Designing a minibinder against a Cytophagales sorting domain protein

The target is the secretion system C-terminal sorting domain-containing protein from a Cytophagales bacterium.

Target sequence: MFRGQEQPLDNDFDRELTLYPNPARDQITLKSNSPLTSVQIIDPTGREIKAWTVEDTEVSLNIAALKPGTYWVRSQDVKGEPSVRTLIVE

Starting binder sequence: SPALRRAAKATLDYLRKNVSKERYEAARARFEKILDDWQNGKGLSEGKAAELLFEIRMEALAQ

Co-folded model of the target and the binder:
């Protein structure tokens, strides 16, 4: 058996990233099993509304300036792995 | 979650205005399959569906 051909089932499919609360009003928390380096809030048409540089597995972000609506939340971790979640702001 | 469907719809509307008809139709077909798989519990979590939809958006805009 080739050592370098192991197929870990937990590679990048369904990475552990939790975003709460959702729906949210003025703050969200992202919790990840890998330290995050950036978070972007992107509106439904793909425009970046706000971005943060971060350095933690758990980050709390102020979103009070966001209008009610739906958004994409894109984050990246220290390995350069992106993850996307949806967010409802009320 | 209504957030996923709302984001998908708004994204498709943007693509329709900003990419060729062929790229828009291809993206729309892929969006529809992903949303169907997610809605009908075919092994697709909402997080993975969001990642796939966003990736398709990026591919369509990059062409």
């Amino acid at each position: 058996m080739f050592r370098g051909q192991e197929q870990p089932l937990d590679n990048d499919f369904d990475r552990e990233l939790t975003l709460y609360p959702n729906p949210a009003r003025d703050q969200i928390t992202l919790k990840s099993n890998s330290p995050l380096t950036s978070v972007q809030i992107i509106d439904p048409t793909g425009r970046e509304i706000k971005a943060w540089t971060v350095e933690d597995t758990e980050v709390s972000l102020n979103i009070a300036a966001l209008k009610p609506g739906t958004y994409w939340v894109r984050s990246q971790d220290v390995k350069g792995e992106p993850s996307v979640r949806t967010l409802i702001v009320e | 979650s209504p957030a996923l469907r709302r984001a998908a719809k708004a994204t498709l509307d943007y693509l329709r205005k900003n990419v060729s008809k062929e790229r828009y139709e291809a993206a729309r077909a892929r969006f529809e399959k992903i949303l169907d798989d997610w809605q009908n519990g075919k092994g697709l979590s909402e997080g993975k569906a969001a990642e796939l939809l966003f990736e398709i958006r990026m591919e369509a805009l990059a062409q």

Every structure and binding outcome here is a computed prediction, and none has been measured.

The first variant is P2V+R6T, and the prediction is essentially unaltered binding, so the starting design remains the template, the best design so far on which each variant is built. Valine at binder position 2 only grazes the target's I88, as proline does. Trading the long arginine at position 6 for threonine brings closer packing against the target's T70, with no evident benefit.

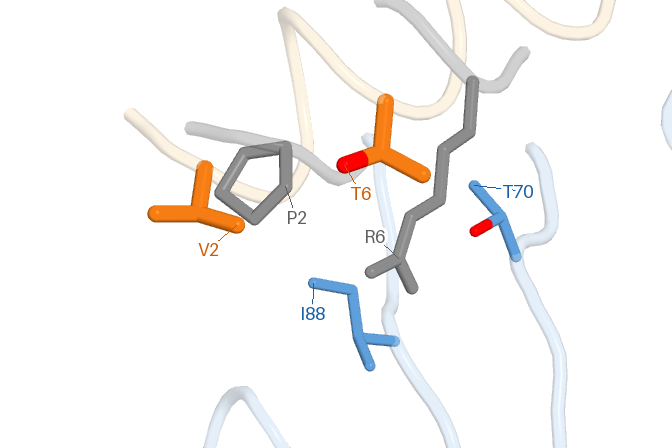
R6T and P2V beside the target's T70 and I88, with old side chains in gray, new ones in orange and target residues in blue. The close-ups each come from a single predicted structure, whose polar contacts are dashed; the text follows the consensus of the predictions, so the two can differ.

The K48Y+F54E variant underperforms the template in predicted binding. The binder's K48 has no lasting contact, but F54, on helix 3, lies against the target's I42, W72, R74 and V84. The variant cannot be placed reliably on the target. Putting a charge where an aromatic ring covers a largely nonpolar patch is the likelier cause, though the edits are not tested separately.

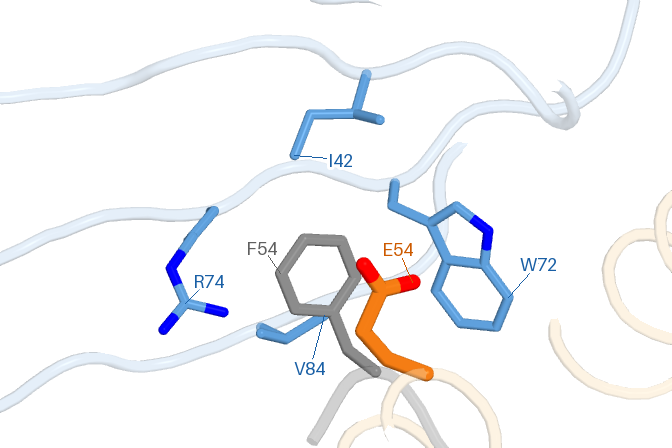
F54E with the target's I42, W72, R74 and V84.

L4F+E46P+E51A is expected to bind less tightly than the template. The binder's L4 and E46 only brush the target's T86, while its E51 hydrogen bonds to the target's S83 and forms a salt bridge with R85. Alanine can make neither interaction, and proline may alter the start of helix 3, but there is no dependable model of the complex to show which edit matters.

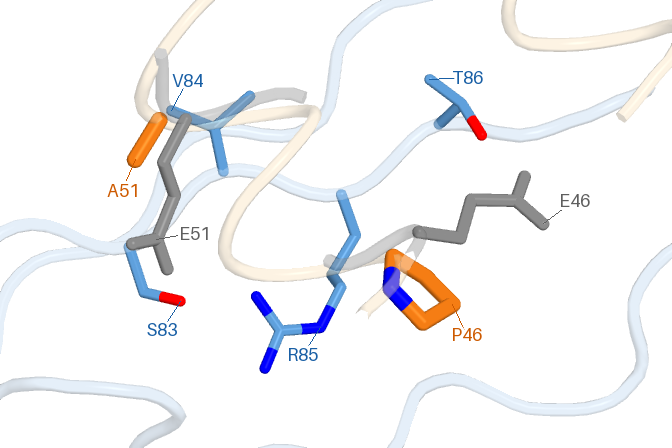
E51A and E46P, overlaid on the template's pose, near the target's S83, V84, R85 and T86.

For A3L+A50K+E51F, the prediction is impaired binding. In the template, A3 rests on the target's I88 and A50 on its V84. Larger side chains may not fit those spaces, and phenylalanine gives up the polar contacts of the binder's E51. How this variant would sit on the target is uncertain.

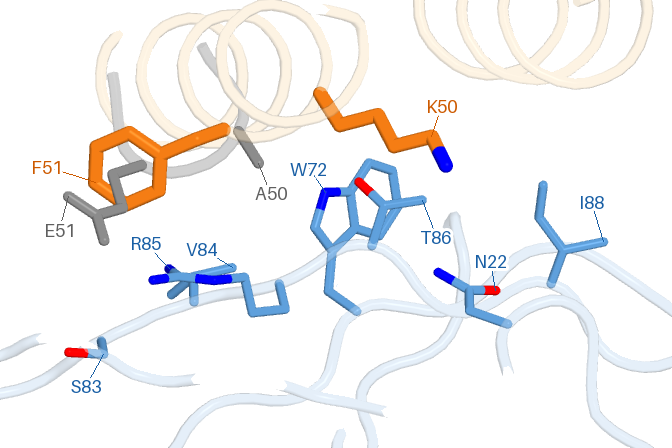
A50K and E51F with nearby target residues, including S83, V84 and R85.

Modelled binding for A7L+K48A+A50L falls short of the template's. The binder's A7 lightly touches the target's T70 and W72, A50 meets the target's V84, and K48 makes no steady contact. No convincing complex emerges. Leucine keeps positions 7 and 50 nonpolar, so added bulk is a plausible problem at either one.

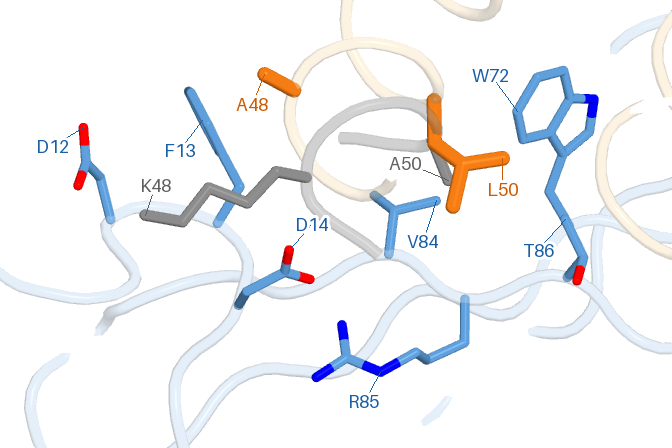
A50L and K48A with target residues including D14, W72 and V84.

A8M+A10D is predicted to bind about as well as the template, and is not carried forward. Binder position 8 stays out of steady contact with either side chain. At position 10, a glancing contact with the target's P44 gives way to packing and a hydrogen bond with its T70. The cost of stripping water from aspartate may cancel that gain.

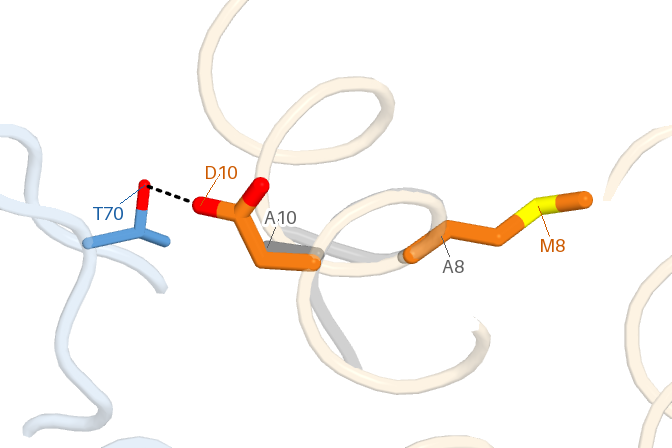
A10D and A8M with the target's T70, the old binder overlaid on the new pose.

The computed result for L4K+A10W+F54Q is weaker binding. The binder's L4 and A10 only skim the target's T86 and P44, respectively, whereas F54 covers the patch around the target's W72 and V84. Polar glutamine is probably a poor substitute for that ring, although the variant has no reliable placement and the other edits may contribute.

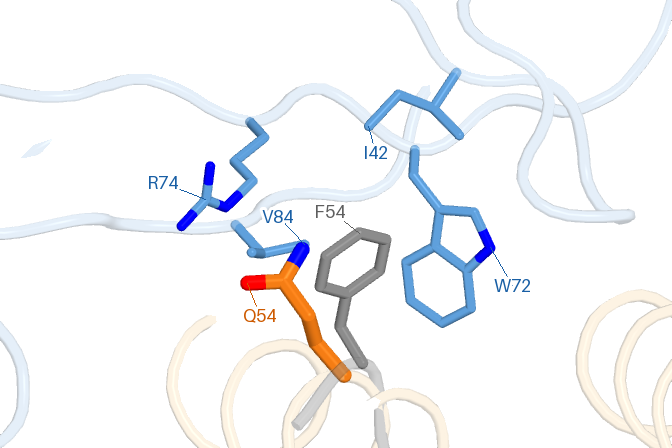
F54Q, overlaid on the template's pose, with the target's I42, W72, R74 and V84.

A7S+A10G+L53V trails the template in predicted binding. The binder's L53 leans on the target's W72, with A7 and A10 making light contacts from helix 1. Valine has a shorter reach than leucine, and all three replacements are poorer helix formers. Either effect could explain why no clear bound arrangement appears.

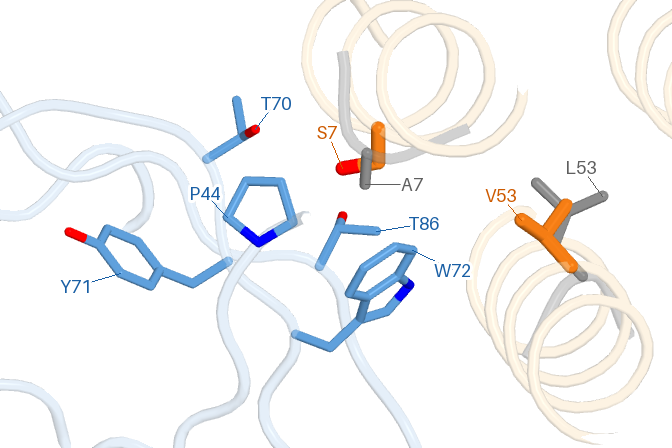
A7S and L53V with target residues including P44, T70 and W72.

T11S+E51Q is expected to bind about as tightly as the template, which stays in place. Serine at binder position 11 keeps a faint contact with the target's W72 and loses the one with P44. Glutamine at 51 still lies against the target's V84 but drops the hydrogen bond to S83 and the salt bridge with R85. This suggests that those polar contacts add little, as is common where water competes for them.

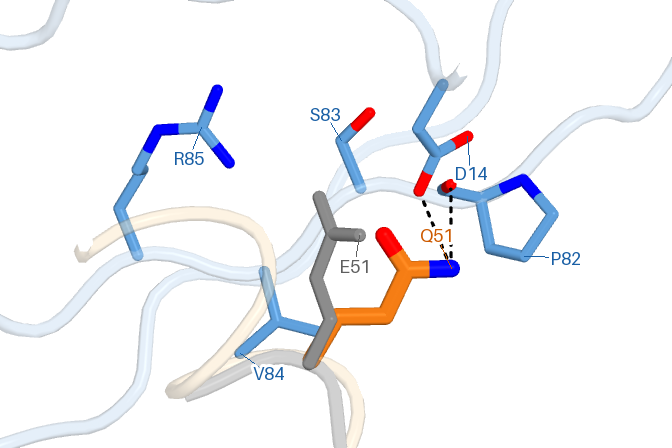
E51Q with target residues including S83, V84 and R85.

For E51D+R57M, the prediction is greatly improved binding. The shorter aspartate at binder position 51 exchanges glutamate's contacts for a hydrogen bond to the backbone of the target's V84. At position 57, arginine only grazes the target's T45 and G46, whereas methionine settles against G46 and W72. A flexible, nonpolar side chain plausibly suits the surface formed by a glycine and a tryptophan ring. Neither edit is tested alone, and both go into the new template.

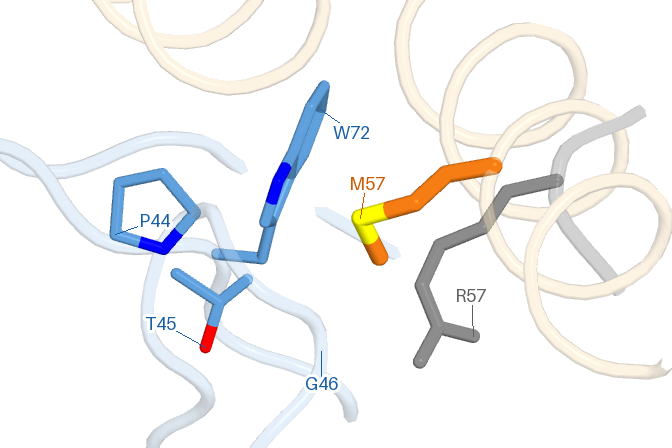
R57M with the target's P44, T45, G46 and W72.

A50F+F54V underperforms this new template in modelled binding by a wide margin. One edit puts a large ring where the binder's A50 meets the target's V84, and the other removes the ring that spans the target's I42, W72, R74 and V84. The complex can no longer be modelled with confidence. Both replacements are hydrophobic, which suggests that shape matters as well as chemistry here.

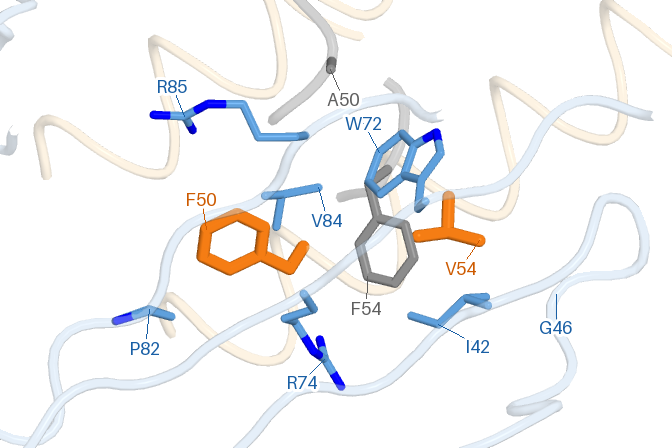
F54V and A50F with target residues including I42, W72, R74 and V84.

P2E+L44V+E55D is predicted to bind more tightly than the template, and all three edits are carried forward. Glutamate at binder position 2 lies against the target's I88, as proline does in the template, while positions 44 and 55 have no steady target contact before or after. The contacts do not explain the gain. An acidic residue near the start of helix 1 could stabilize that helix, but this is only a possibility.

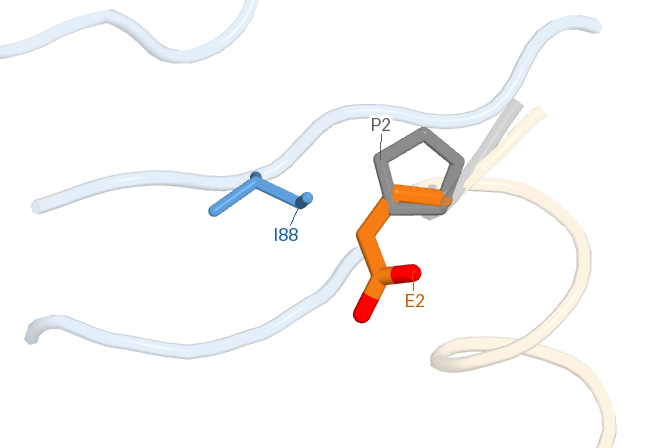
P2E beside the target's I88.

The computed result for A7I+M57I+L61P is severely impaired binding. The binder's A7 now fits against the target's W72 and T86, and isoleucine instead spreads over P44, T70, Y71 and W72. Hydrogen bonds from the binder's L4 backbone to the target's T86, and from its T11 to the target's W72, disappear, as if the added bulk displaces helix 1. On helix 3, I57 keeps the target's W72 but loses G46, and P61, a likely helix breaker, gives up light contact with the target's T45 and G46.

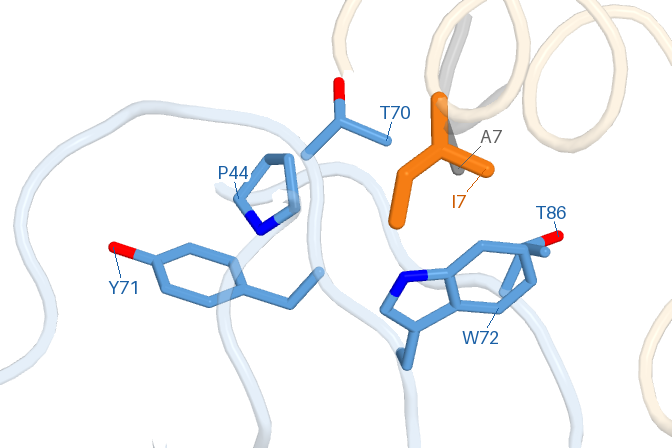
A7I with the target's P44, T70, Y71, W72 and T86.

L4S+A7I+F54Q falls far behind the template in predicted binding. The binder's L4 bonds to the target's T86 through its backbone, which serine could in principle also do. The likelier trouble is around the target's W72, where the binder's small A7 grows and its F54 loses the ring. With no trustworthy structure for the variant, this remains an inference.

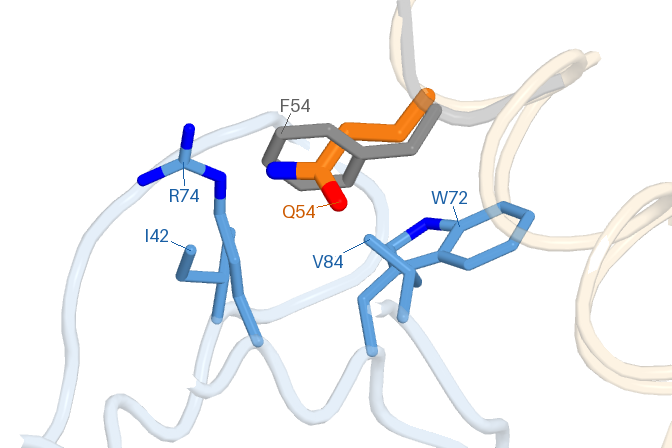
F54Q, laid onto the template's pose, beside the target's I42, W72, R74 and V84.

A3S+M57I is expected to bind much less tightly than the template. Serine at binder position 3 keeps alanine's packing against the target's T86, L87 and I88, and adds hydrogen bonds to N22 and T86. Isoleucine at 57 again touches the target's W72 without reaching G46. Both variants containing M57I fare badly, which casts suspicion on its shorter, branched shape, though burying the serine hydroxyl may also have a cost.

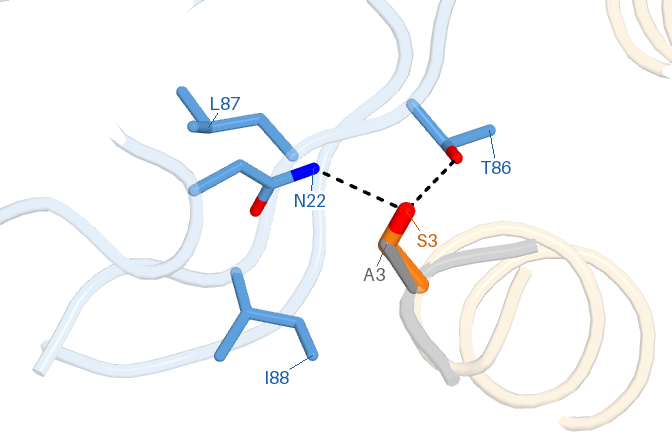
A3S with the target's N22, T86, L87 and I88.

For S45T+L53I, the prediction is reduced binding. S45, in a binder loop, hydrogen bonds to the target's D14, and threonine trades that bond for packing against the target's F13. Isoleucine at 53 still meets the target's W72, and the binder's L4 gains packing against W72 and T86. The added contacts apparently do not offset the lost bond, or perhaps the poorer fit of isoleucine in a helix.

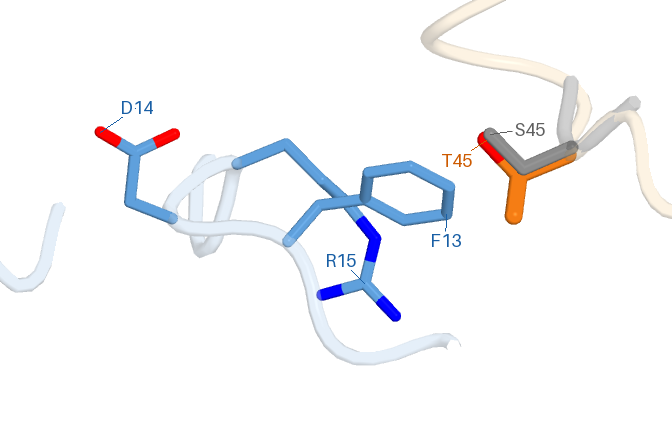
S45T with the target's F13, D14 and R15.

E46R+M57F underperforms the template in computed binding. Arginine at binder position 46 loses a faint contact with the target's T86. Phenylalanine at 57 covers more of the target than methionine, adding P44 and T45 to G46 and W72, but the binder's T11 loses its hydrogen bond to the backbone of that same P44. The rigid ring may crowd a loop that methionine can adapt to.

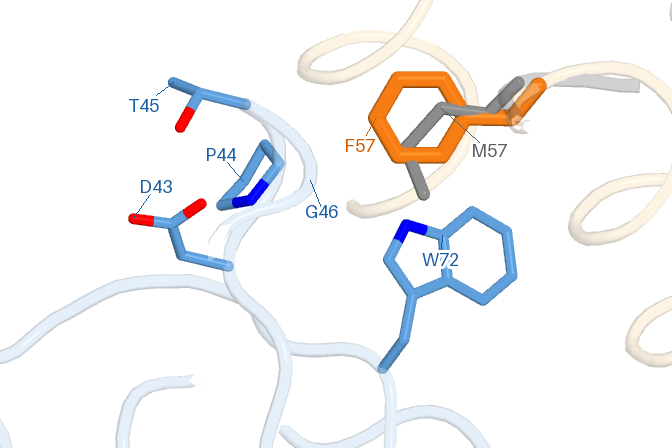
M57F with the target's D43, P44, T45, G46 and W72.

A8W+F54Y is predicted to bind far less tightly than the template. Tryptophan at binder position 8 loses alanine's slight touch on the target's W72, while tyrosine at 54 meets the same target residues as phenylalanine. These contacts do not account for so large a drop. A hydroxyl could be costly against this mostly nonpolar patch, or the tryptophan could disturb the binder's own packing.

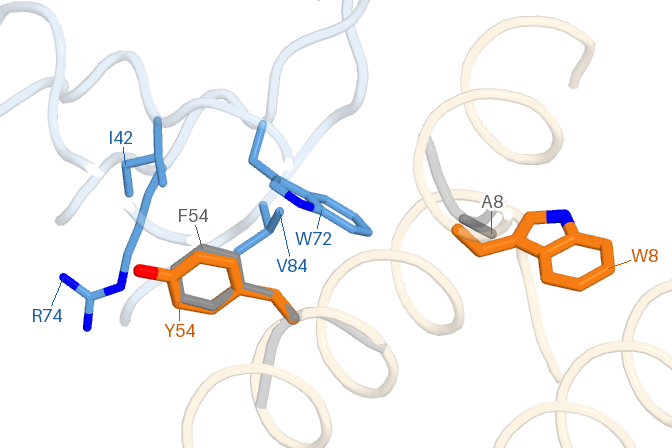
F54Y and A8W with the target's I42, W72, R74 and V84.

The best design overall is the starting binder with P2E+L44V+E51D+E55D+R57M. It is predicted to bind far better than the start, and its interface is modelled with confidence.

Final binder sequence: SEALRRAAKATLDYLRKNVSKERYEAARARFEKILDDWQNGKGVSEGKAADLLFDIMMEALAQ

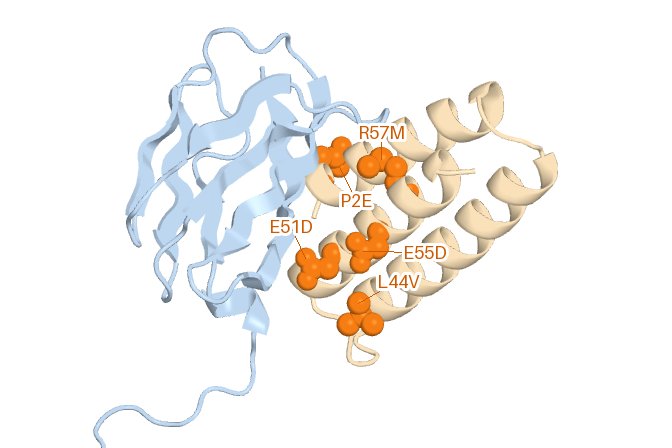
The final complex, with the target in pale blue, the binder in pale orange and the side chains that differ from the start as orange spheres.

The predictions favor a binder that surrounds the target's W72 with well-fitted nonpolar side chains from helices 1 and 3. On helix 3, that means phenylalanine at 54 across the target's I42, W72, R74 and V84, leucine at 53, and flexible methionine at 57 reaching the target's G46. Alanine is favored at binder positions 3, 7 and 50, which lie close against the target strand running from V84 to I88. The binder's E2 and R6 add packing on the target's I88, and its A10 and Y14 on the target's P44 and T45.

The favored polar contacts are hydrogen bonds: the binder's D51 to the target's V84 backbone, its T11 to the target's W72 and P44 backbone, its L4 backbone to the target's T86, and its S45 to the target's D14. The salt bridge to the target's R85 appears dispensable.

Because the edits come in groups, the warnings are inferences too. The predictions argue against bulk at binder positions 3, 7 and 50, against polar or smaller replacements for F54, even tyrosine, and against isoleucine or phenylalanine at 57. They also disfavor extra packing that comes at the expense of the final design's hydrogen bonds.